Reading a Nanobody Interface on a Dabb Family Protein, One Substitution at a Time

The target is a Dabb family protein from the PVC group of bacteria; the name is short for dimeric alpha/beta barrel, the fold typical of the family. The chain used here may be a single domain of a longer protein.

Target sequence: MLVHTVYFWLKSDLTAAQREAFAAALASLRGIPMEAFYTGRPAALPARPVVDATFDHAITCVFADIAAHNVYQTHPLHLAFLAQCKTWWTRVQIYDAN

The binder is a nanobody, a single antibody domain that usually reaches its target through three variable loops, CDR1, CDR2 and CDR3.

Starting nanobody sequence: QVQLVESGGRLVQTGGSLRLSCAASGDTSRVVVMGWFRQAPGKEREFVAAILVRGRGQYYADSVAGRFTISRDNAKNTVALQMNSLKPEDTAIYYCAAFARVSGWDFILYWGQGTQVTVSS

Computed backbone of the complex, before any changes:
């Protein structure tokens, strides 16, 4: 299994409508073939030095293998998400583990 | 560079049909996906439909699934959007988009100038 985890930091001046549109576009990635898809915001857990809760949104995608990940990267739904949302974030951090 | 020119937008009645066309020109050799987005007044640009330039796959936003059909003619470098059962909510400027692969997972996104679709009740 390949676990693909992405954290997004959004621009601070986005409107409520833009933030809602971002969440909806991010959720649309569920339509891409994969083993599992989860999305979320920072969990309400106690602050700790090793916990980075500064992101606005996260996704976790589980792919069967690297080939399935490569299909995701070029999938039209993934590209549409980028087209809608890329200018709305200031930072993206990706972790890929298998 | 890729240039995209949309055509076919006009005023139609609710329940009507309309076909949009997008012609791509320039260096299209790296284009892997083409599609349609739309922007209604006061709203953000939203995804409508996309199609793979090579291989198979057409993808639709939930709001248009079953009503709209995207197709391509690779010999003419054109992509079309057949829009059936149109609703007033479909009123928007429709933009053609093309994704060109640069390297690895990097893409350049090209936009057309847009074509106005107005659906009257």
């Amino acid at each position: 299994m390949l676990v693909h985890t992405v954290y997004f930091w959004l621009k601070s001046d986005l409107t409520a409508a833009q933030r809602e549109a971002f969440a909806a576009a991010l959720a649309s990635l569920r339509g891409i073939p994969m083993e599992a898809f989860y999305t979320g915001r920072p969990a309400a857990l106690p602050a700790r030095p090793v916990v980075d809760a500064t992101f606005d949104h996260a996704i976790t995608c589980v792919f069967a293998d690297i080939a399935a990940h490569n299909v995701y990267q070029t999938h039209p739904l993934h590209l549409a998400f980028l087209a809608q949302c890329k200018t709305w974030w200031t930072r993206v951090q990706i972790y890929d583990a298998n | 560079q890729v240039q995209l020119v949309e055509s076919g937008g006009r005023l139609v009645q609710t329940g009507g049909s309309l076909r949009l066309s997008c012609a791509a020109s320039g260096d299209t050799s790296r284009v892997v996906v083409m599609g349609w987005f739309r922007q209604a007044p006061g709203k953000e640009r939203e995804f409508v439909a996309a199609i793979l330039v090579r291989g198979r796959g057409q993808y639709y936003a939930d709001s248009v699934a079953g009503r709209f059909t995207i197709s391509r003619d690779n010999a003419k470098n054109t992509v079309a959007l057949q829009m059936n059962s149109l609703k007033p909510e479909d009123t928007a400027i429709y933009y053609c988009a093309a994704f060109a692969r640069v390297s690895g997972w990097d893409f350049i996104l090209y936009w057309g100038q847009g074509t106005q679709v107005t659906v009257s009740s």

Residues are numbered sequentially along each chain as shown, not by an antibody scheme. The site is mostly helical. Its center is greasy, with target residues P76, L77, L79, A80 and A83. Around that center lie more polar ones: Q18, N70, Q73, T74, H75, Q84 and K86. Every structure and every outcome below is computed, not measured: the effects on binding come from scoring modelled interfaces, and no experiment has tested them. Each candidate is compared with the working design, meaning the best design so far.

Candidate 1. Q: What happens when two CDR3 residues of the binder change together, F99T and L109R, giving a small polar side chain and a long, positively charged one? A: The pair is strongly disfavored by the calculation, so the starting nanobody remains the working design. There, F99 sits against target residues L79 and A83, and L109 also touches A83. With both substitutions the model no longer settles on a trustworthy placement, so no new contacts can be read. A likely reason is that polar and charged groups suit this greasy patch poorly, but the pair doesn't show which change does the harm.

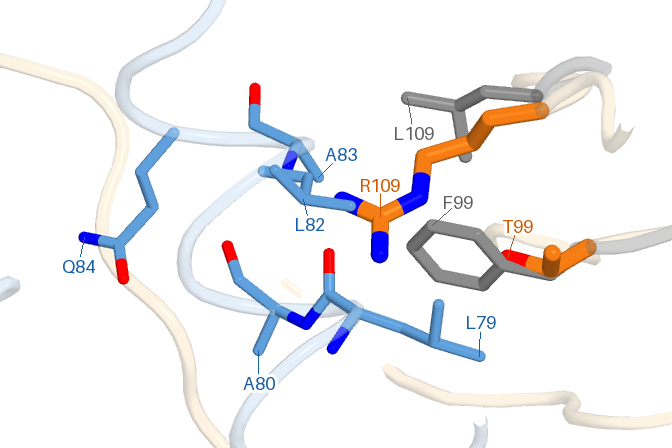
F99T and L109R laid onto the earlier design's pose, with old side chains gray, new ones orange, and target residues L79, A80, L82, A83 and Q84 blue. Here and below, any dashes link polar atoms that lie close in one sampled model; only those that persist from model to model count as bonds in the text.

Candidate 2. Q: W105, also in CDR3, is a large aromatic residue. What does W105Y do, keeping a ring but making it smaller and adding a hydroxyl? A: Predicted affinity increases, and Y105 is carried forward into the working design. The tryptophan lies against target residues N70, Q73 and T74. The tyrosine keeps all three neighbors and adds a hydrogen bond to N70. The gain probably reflects that extra polar interaction, since the surroundings here are polar and the packing is retained.

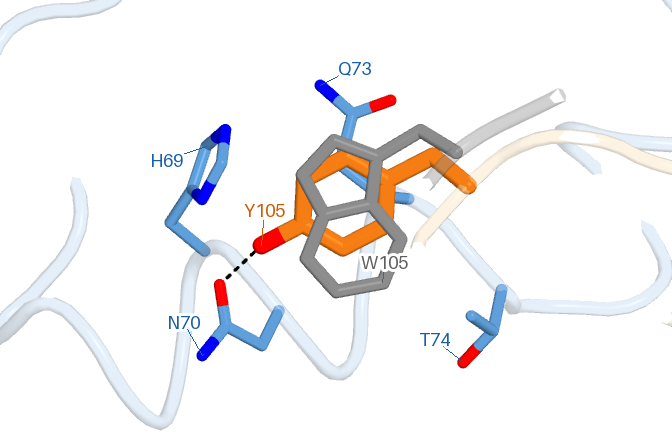
W105Y beside target residues H69, N70, Q73 and T74.

Candidate 3. Q: How does the interface respond to Y59D in CDR2 combined with F99M in CDR3, one ring replaced by a small acid and the other by a flexible greasy chain? A: The modelled interface deteriorates badly, and the working design is unchanged. Before the substitutions, Y59 covers target residues H75, P76 and L77, while F99 rests on L79 and A83. Afterwards the predicted pose is too uncertain to assign contacts to either new residue. Losing two aromatic rings at once may be the cause, though their separate shares can't be told apart.

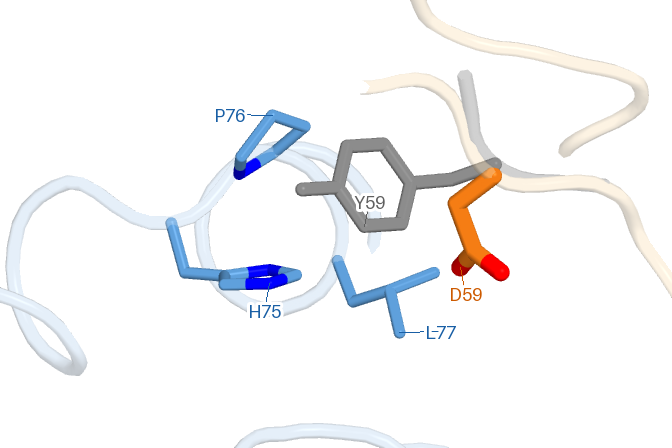
Y59D laid onto the earlier design's pose, near target residues H75, P76 and L77.

Candidate 4. Q: F99Y alters CDR3 by little more than one hydroxyl group. Does the interface notice? A: It is computed to be highly unfavorable, and F99 stays. The phenylalanine's contacts with target residues L79 and A83 can't be confirmed for the tyrosine, because the model loses confidence in the pose. Size and aromaticity are nearly the same, so the added polarity in a greasy spot is the likeliest culprit.

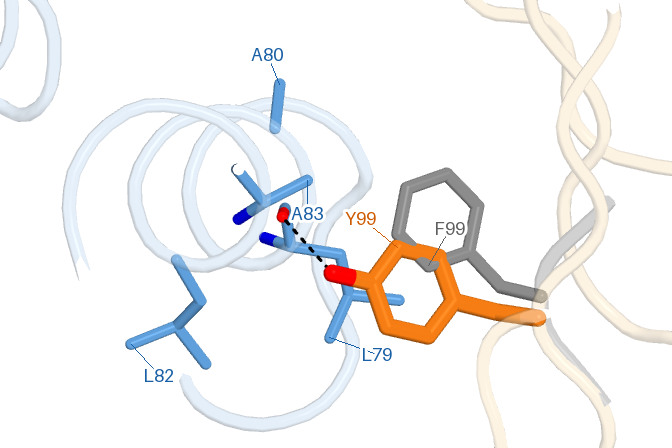
F99Y near target residues L79, A80, L82 and A83.

Candidate 5. Q: In CDR3, F107L swaps an aromatic ring for a smaller, branched greasy side chain. Is greasiness enough here? A: Predicted affinity decreases sharply, so F107 is kept. The phenylalanine touches both T74 and L79 of the target; the leucine holds on to L79 but loses T74. The smaller side chain probably covers too little of the surface.

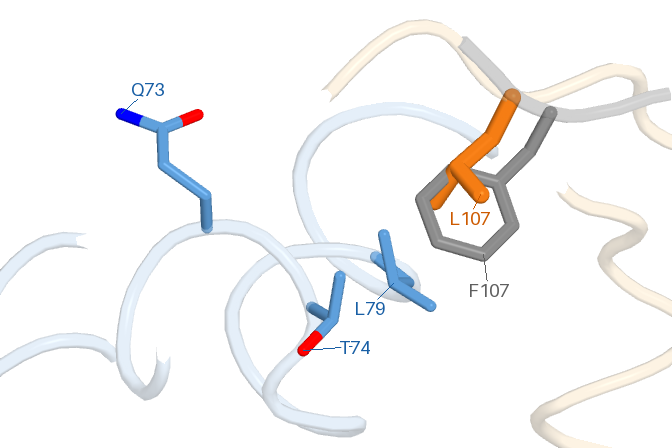
F107L near target residues Q73, T74 and L79.

Candidate 6. Q: What do two modest changes do together, A50G in CDR2, which removes a methyl group, and L109M in CDR3, which trades one greasy side chain for another? A: This candidate is disfavored by the calculation, and neither substitution is kept. Position 50 only grazes target residue P76 before and after, and position 109 stays against A83. The visible loss is elsewhere: the backbone of binder residue F47 no longer forms its hydrogen bond to Q84. That loss may contribute to the result, but the contacts don't say which substitution lies behind it.

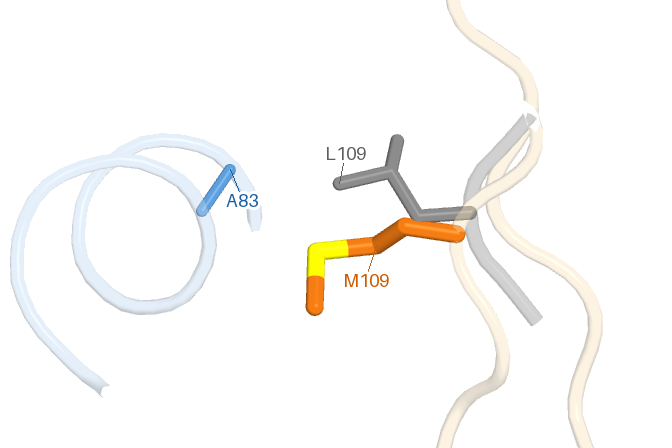
L109M beside target residue A83.

Candidate 7. Q: Y59F removes a hydroxyl in CDR2 while F107Y adds one in CDR3. Do the two balance out? A: The modelled interface deteriorates, leaving the working design as it was. F59 still lies over target residues H75, P76 and L77, just as the tyrosine does. Y107 keeps L79 but gives up the contact with T74. Added polarity at position 107 may be part of the problem, yet a share from Y59F can't be ruled out.

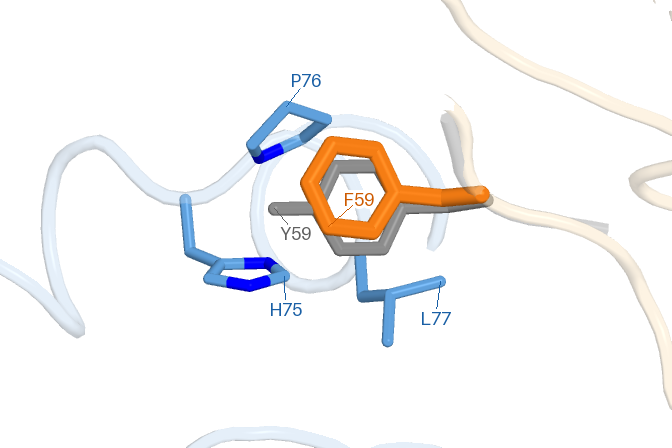
Y59F near target residues H75, P76 and L77.

Candidate 8. Q: What follows from V33T in CDR1 together with Y59H in CDR2, which makes the first position more polar and gives the second a smaller ring? A: The combination is computed to be very unfavorable, and V33 and Y59 both remain. T33 still meets target residues P76 and L79, as the valine does. H59 reaches only L77, having lost H75 and P76. Nearby, F47 loses its contact with L77 and its backbone hydrogen bond to Q84. The smaller ring at position 59 plausibly covers less of the target, but the two substitutions aren't separated.

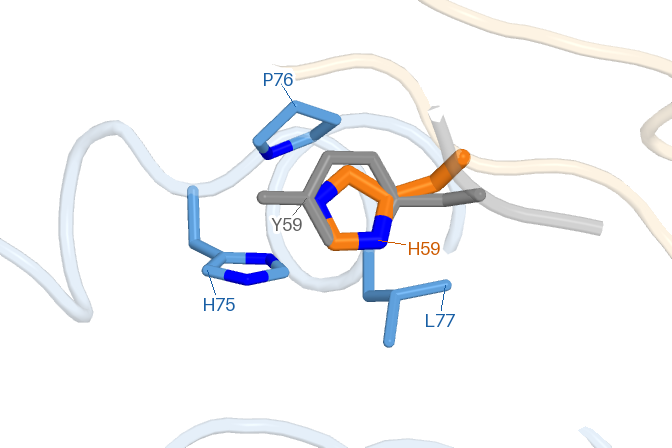
Y59H near target residues H75, P76 and L77.

Candidate 9. Q: F99G strips the side chain from this CDR3 position altogether. How much does the interface depend on it? A: Predicted affinity falls by a large margin, and the phenylalanine stays. Without the ring that rests on target residues L79 and A83, the model finds no dependable pose. Glycine has no side chain to fill the space, which is probably reason enough.

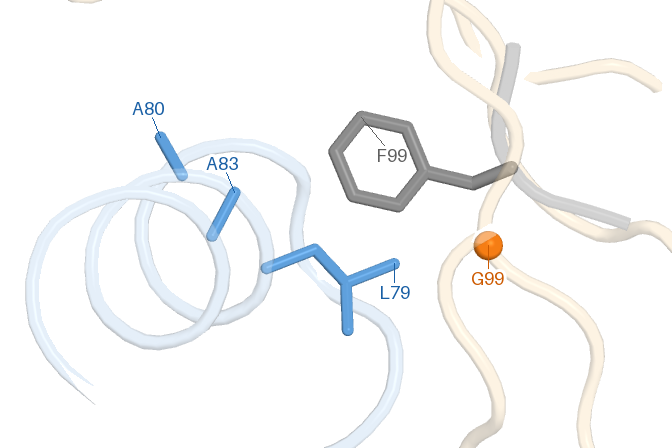
F99G near target residues L79, A80 and A83.

Candidate 10. Q: F99I keeps the same position greasy but not aromatic. Can a branched aliphatic side chain stand in for the ring? A: The calculation strongly disfavors it, so F99 is retained once more. The original contacts with L79 and A83 of the target can't be traced in the new model, whose placement is unreliable. Because isoleucine is as water-averse as this patch would seem to ask, the missing size and flat ring are the more likely explanation.

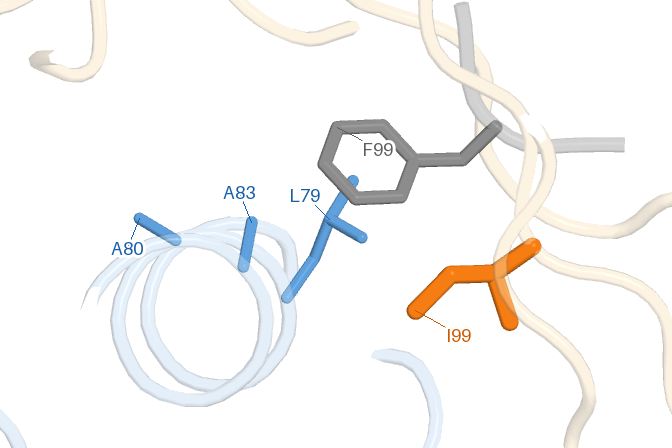
F99I near target residues L79, A80 and A83.

Candidate 11. Q: In CDR2, L52Y replaces a mid-sized greasy side chain with a larger aromatic one that carries a hydroxyl. What does the change bring? A: The modelled interface improves, and Y52 joins Y105 in the working design. Both the leucine and the tyrosine lie against target residue P76. What is new is next door, where binder residue Y59 now forms a hydrogen bond to H75. That added bond may account for some of the predicted gain, though the contacts at position 52 itself look unchanged.

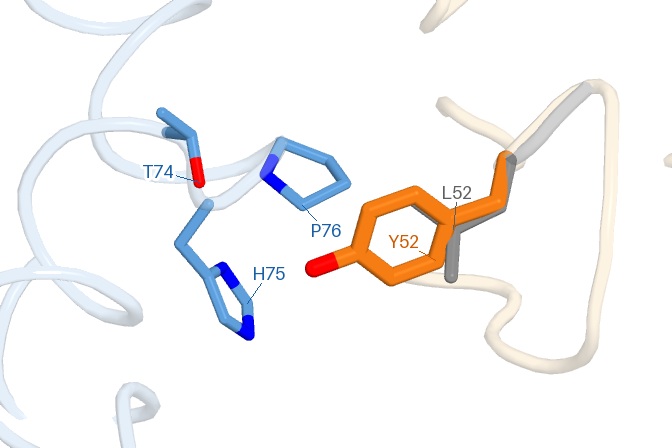
L52Y near target residues T74, H75 and P76.

Candidate 12. Q: D106E lengthens an acidic CDR3 side chain by one carbon and keeps its charge. Does the extra reach matter? A: The calculation neither favors nor disfavors it; the predicted affinity is essentially unchanged, and D106 stays. Neither the aspartate nor the glutamate makes a lasting contact with the target. A change of length with no change of charge, away from the target, would be expected to do little.

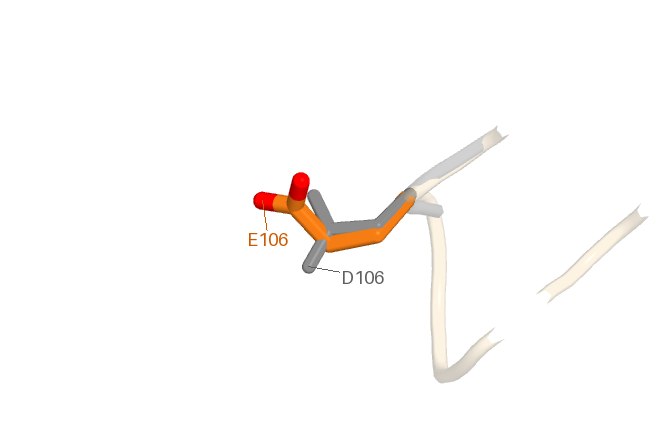
D106E, with no target residue close enough to be drawn.

Candidate 13. Q: Y52F keeps the aromatic ring in CDR2 and removes only its hydroxyl. Is the ring sufficient? A: This is computed to be strongly unfavorable, so Y52 is kept. Both side chains rest on target residue P76, and no other contact is seen to change. The contacts therefore don't explain the size of the drop. The hydroxyl is the only chemical difference, so it presumably matters, but its role isn't visible here.

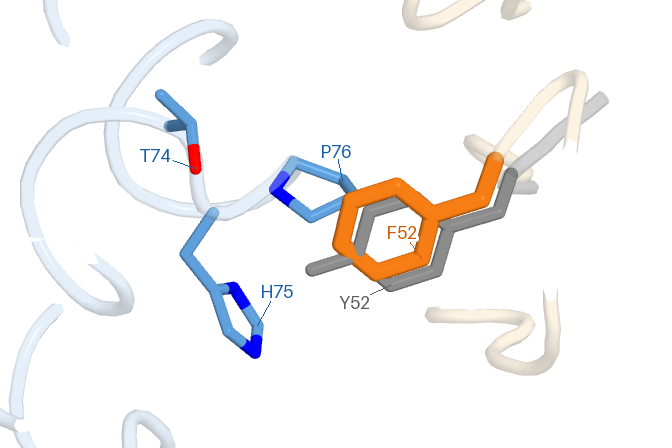
Y52F near target residues T74, H75 and P76.

Candidate 14. Q: What about F99V, a smaller greasy side chain at the CDR3 position now held by phenylalanine? A: Predicted affinity drops steeply, and the working design stands. This time a pose can be read: V99 still meets target residue L79 but no longer A83. F107 picks up a contact with Q73, while the backbone of F47 loses its hydrogen bond to Q84. Valine is probably too small to span the surface the ring covers.

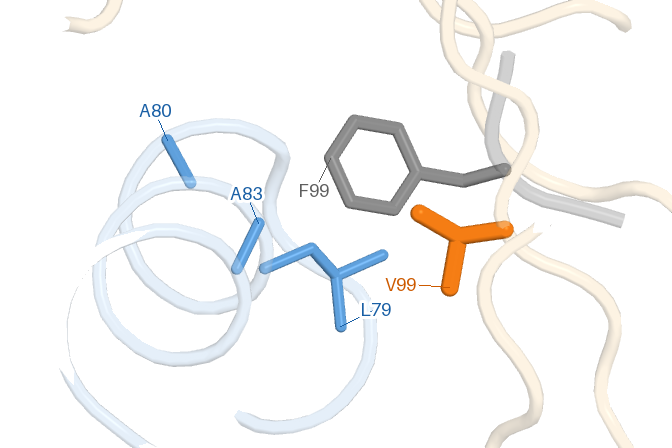
F99V near target residues L79, A80 and A83.

Candidate 15. Q: G55K adds a long positive side chain in CDR2, and L109E puts a negative one in CDR3 where a greasy leucine sits. How does the pair fare? A: The pair is favored by the calculation, and both substitutions are carried forward. Position 55 has no lasting contact with the target before or after. E109 keeps the leucine's contact with A83 and adds a salt bridge with the target's K86, and W111 of the binder now rests on A83 too. Opposite charges attract, so E109 is the likelier source of the gain, although this candidate alone can't exclude a part for K55.

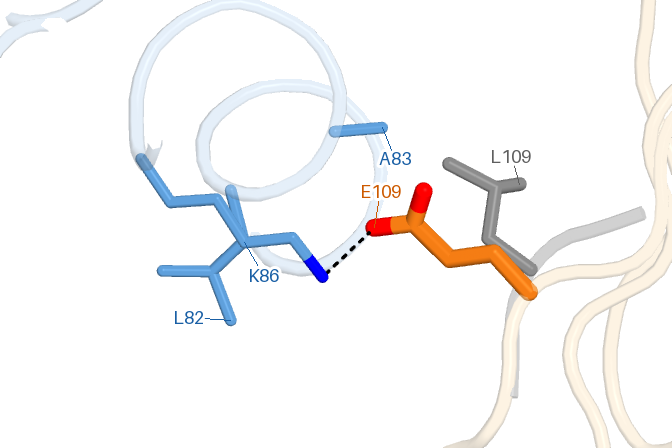
L109E near target residues L82, A83 and K86.

Candidate 16. Q: V33F enlarges a CDR1 side chain while Y52N shrinks a CDR2 one and removes its ring. What is the net effect? A: The modelled interface deteriorates, and neither substitution is kept. F33 still touches target residues P76 and L79, as valine does. N52 loses the contact with P76, and neighboring Y59 gives up both its hydrogen bond to H75 and its packing against L77. A new contact between E44 and A21 of the target doesn't make up for this. Asparagine is probably too small to replace the tyrosine, but V33F may also play a part.

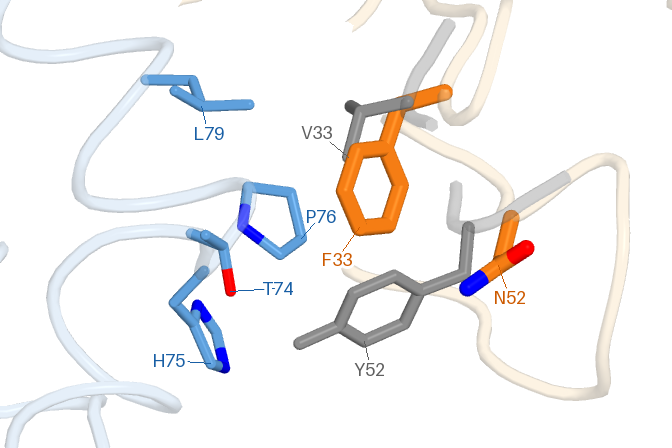
V33F and Y52N near target residues T74, H75, P76 and L79.

Candidate 17. Q: E109A trims the CDR3 glutamate back to a single methyl group, leaving K55 in place. What does that reveal? A: Predicted affinity decreases, so E109 stays. The alanine makes no lasting contact with the target: the touch on A83 and the salt bridge with K86 are both gone, and F37 no longer reaches Q84. With K55 present on both sides of the comparison, the loss belongs to position 109, most likely through the missing charge and bulk.

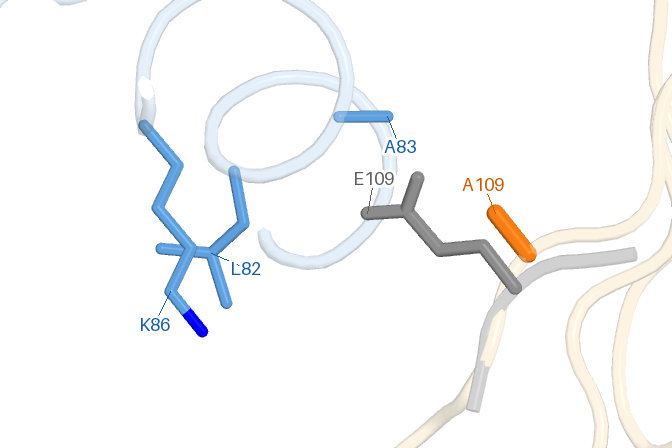
E109A near target residues L82, A83 and K86.

The best design overall is the one reached with G55K and L109E, which also carries W105Y and L52Y. Its predicted affinity is far higher than that of the starting nanobody, and its modelled interface is a confident one.

Final nanobody sequence: QVQLVESGGRLVQTGGSLRLSCAASGDTSRVVVMGWFRQAPGKEREFVAAIYVRKRGQYYADSVAGRFTISRDNAKNTVALQMNSLKPEDTAIYYCAAFARVSGYDFIEYWGQGTQVTVSS

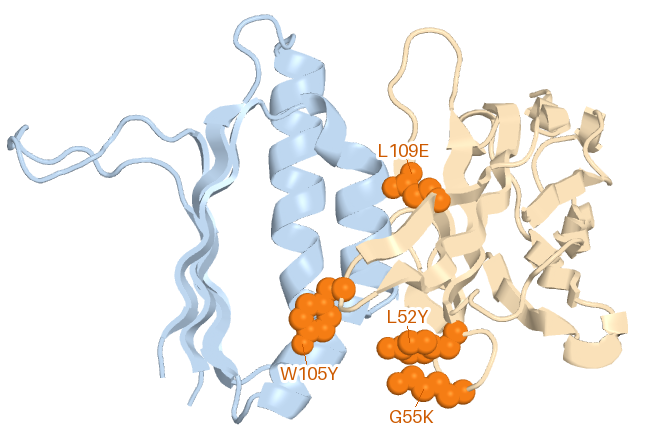
The whole final complex, with the target pale blue, the binder pale orange, and the side chains that differ from the start shown as orange spheres.

What does this target want from a binder? Above all, the predictions favor phenylalanine at position 99, against the target's L79 and A83. Tyrosine, glycine, isoleucine and valine each cost a great deal there on their own, and threonine and methionine fared just as badly in company. Neither greasiness without the ring nor a ring with a hydroxyl is enough. Position 107 also favors phenylalanine, over T74 and L79; leucine is much worse, and tyrosine did poorly alongside another change.

Closer to H75 and P76, tyrosine is favored at position 52, where even the loss of its hydroxyl is predicted to be costly for reasons the contacts leave open. Tyrosine also looks best at 59, although its replacements were only tried in pairs. At 33, a small greasy valine serves well, with the same caution.

At the polar edges, the predictions favor side chains that can pair with the target: tyrosine at 105 for N70, and an acid at 109 for K86. Alanine at 109 gives up that partner, and arginine would bring a like charge near K86, though it was only tried beside F99T. The lysine at 55 has no visible role and remains untested by itself. Framework residues F37, E44, F47 and W111 complete the modelled contact surface and were never varied, so keeping them is the cautious choice.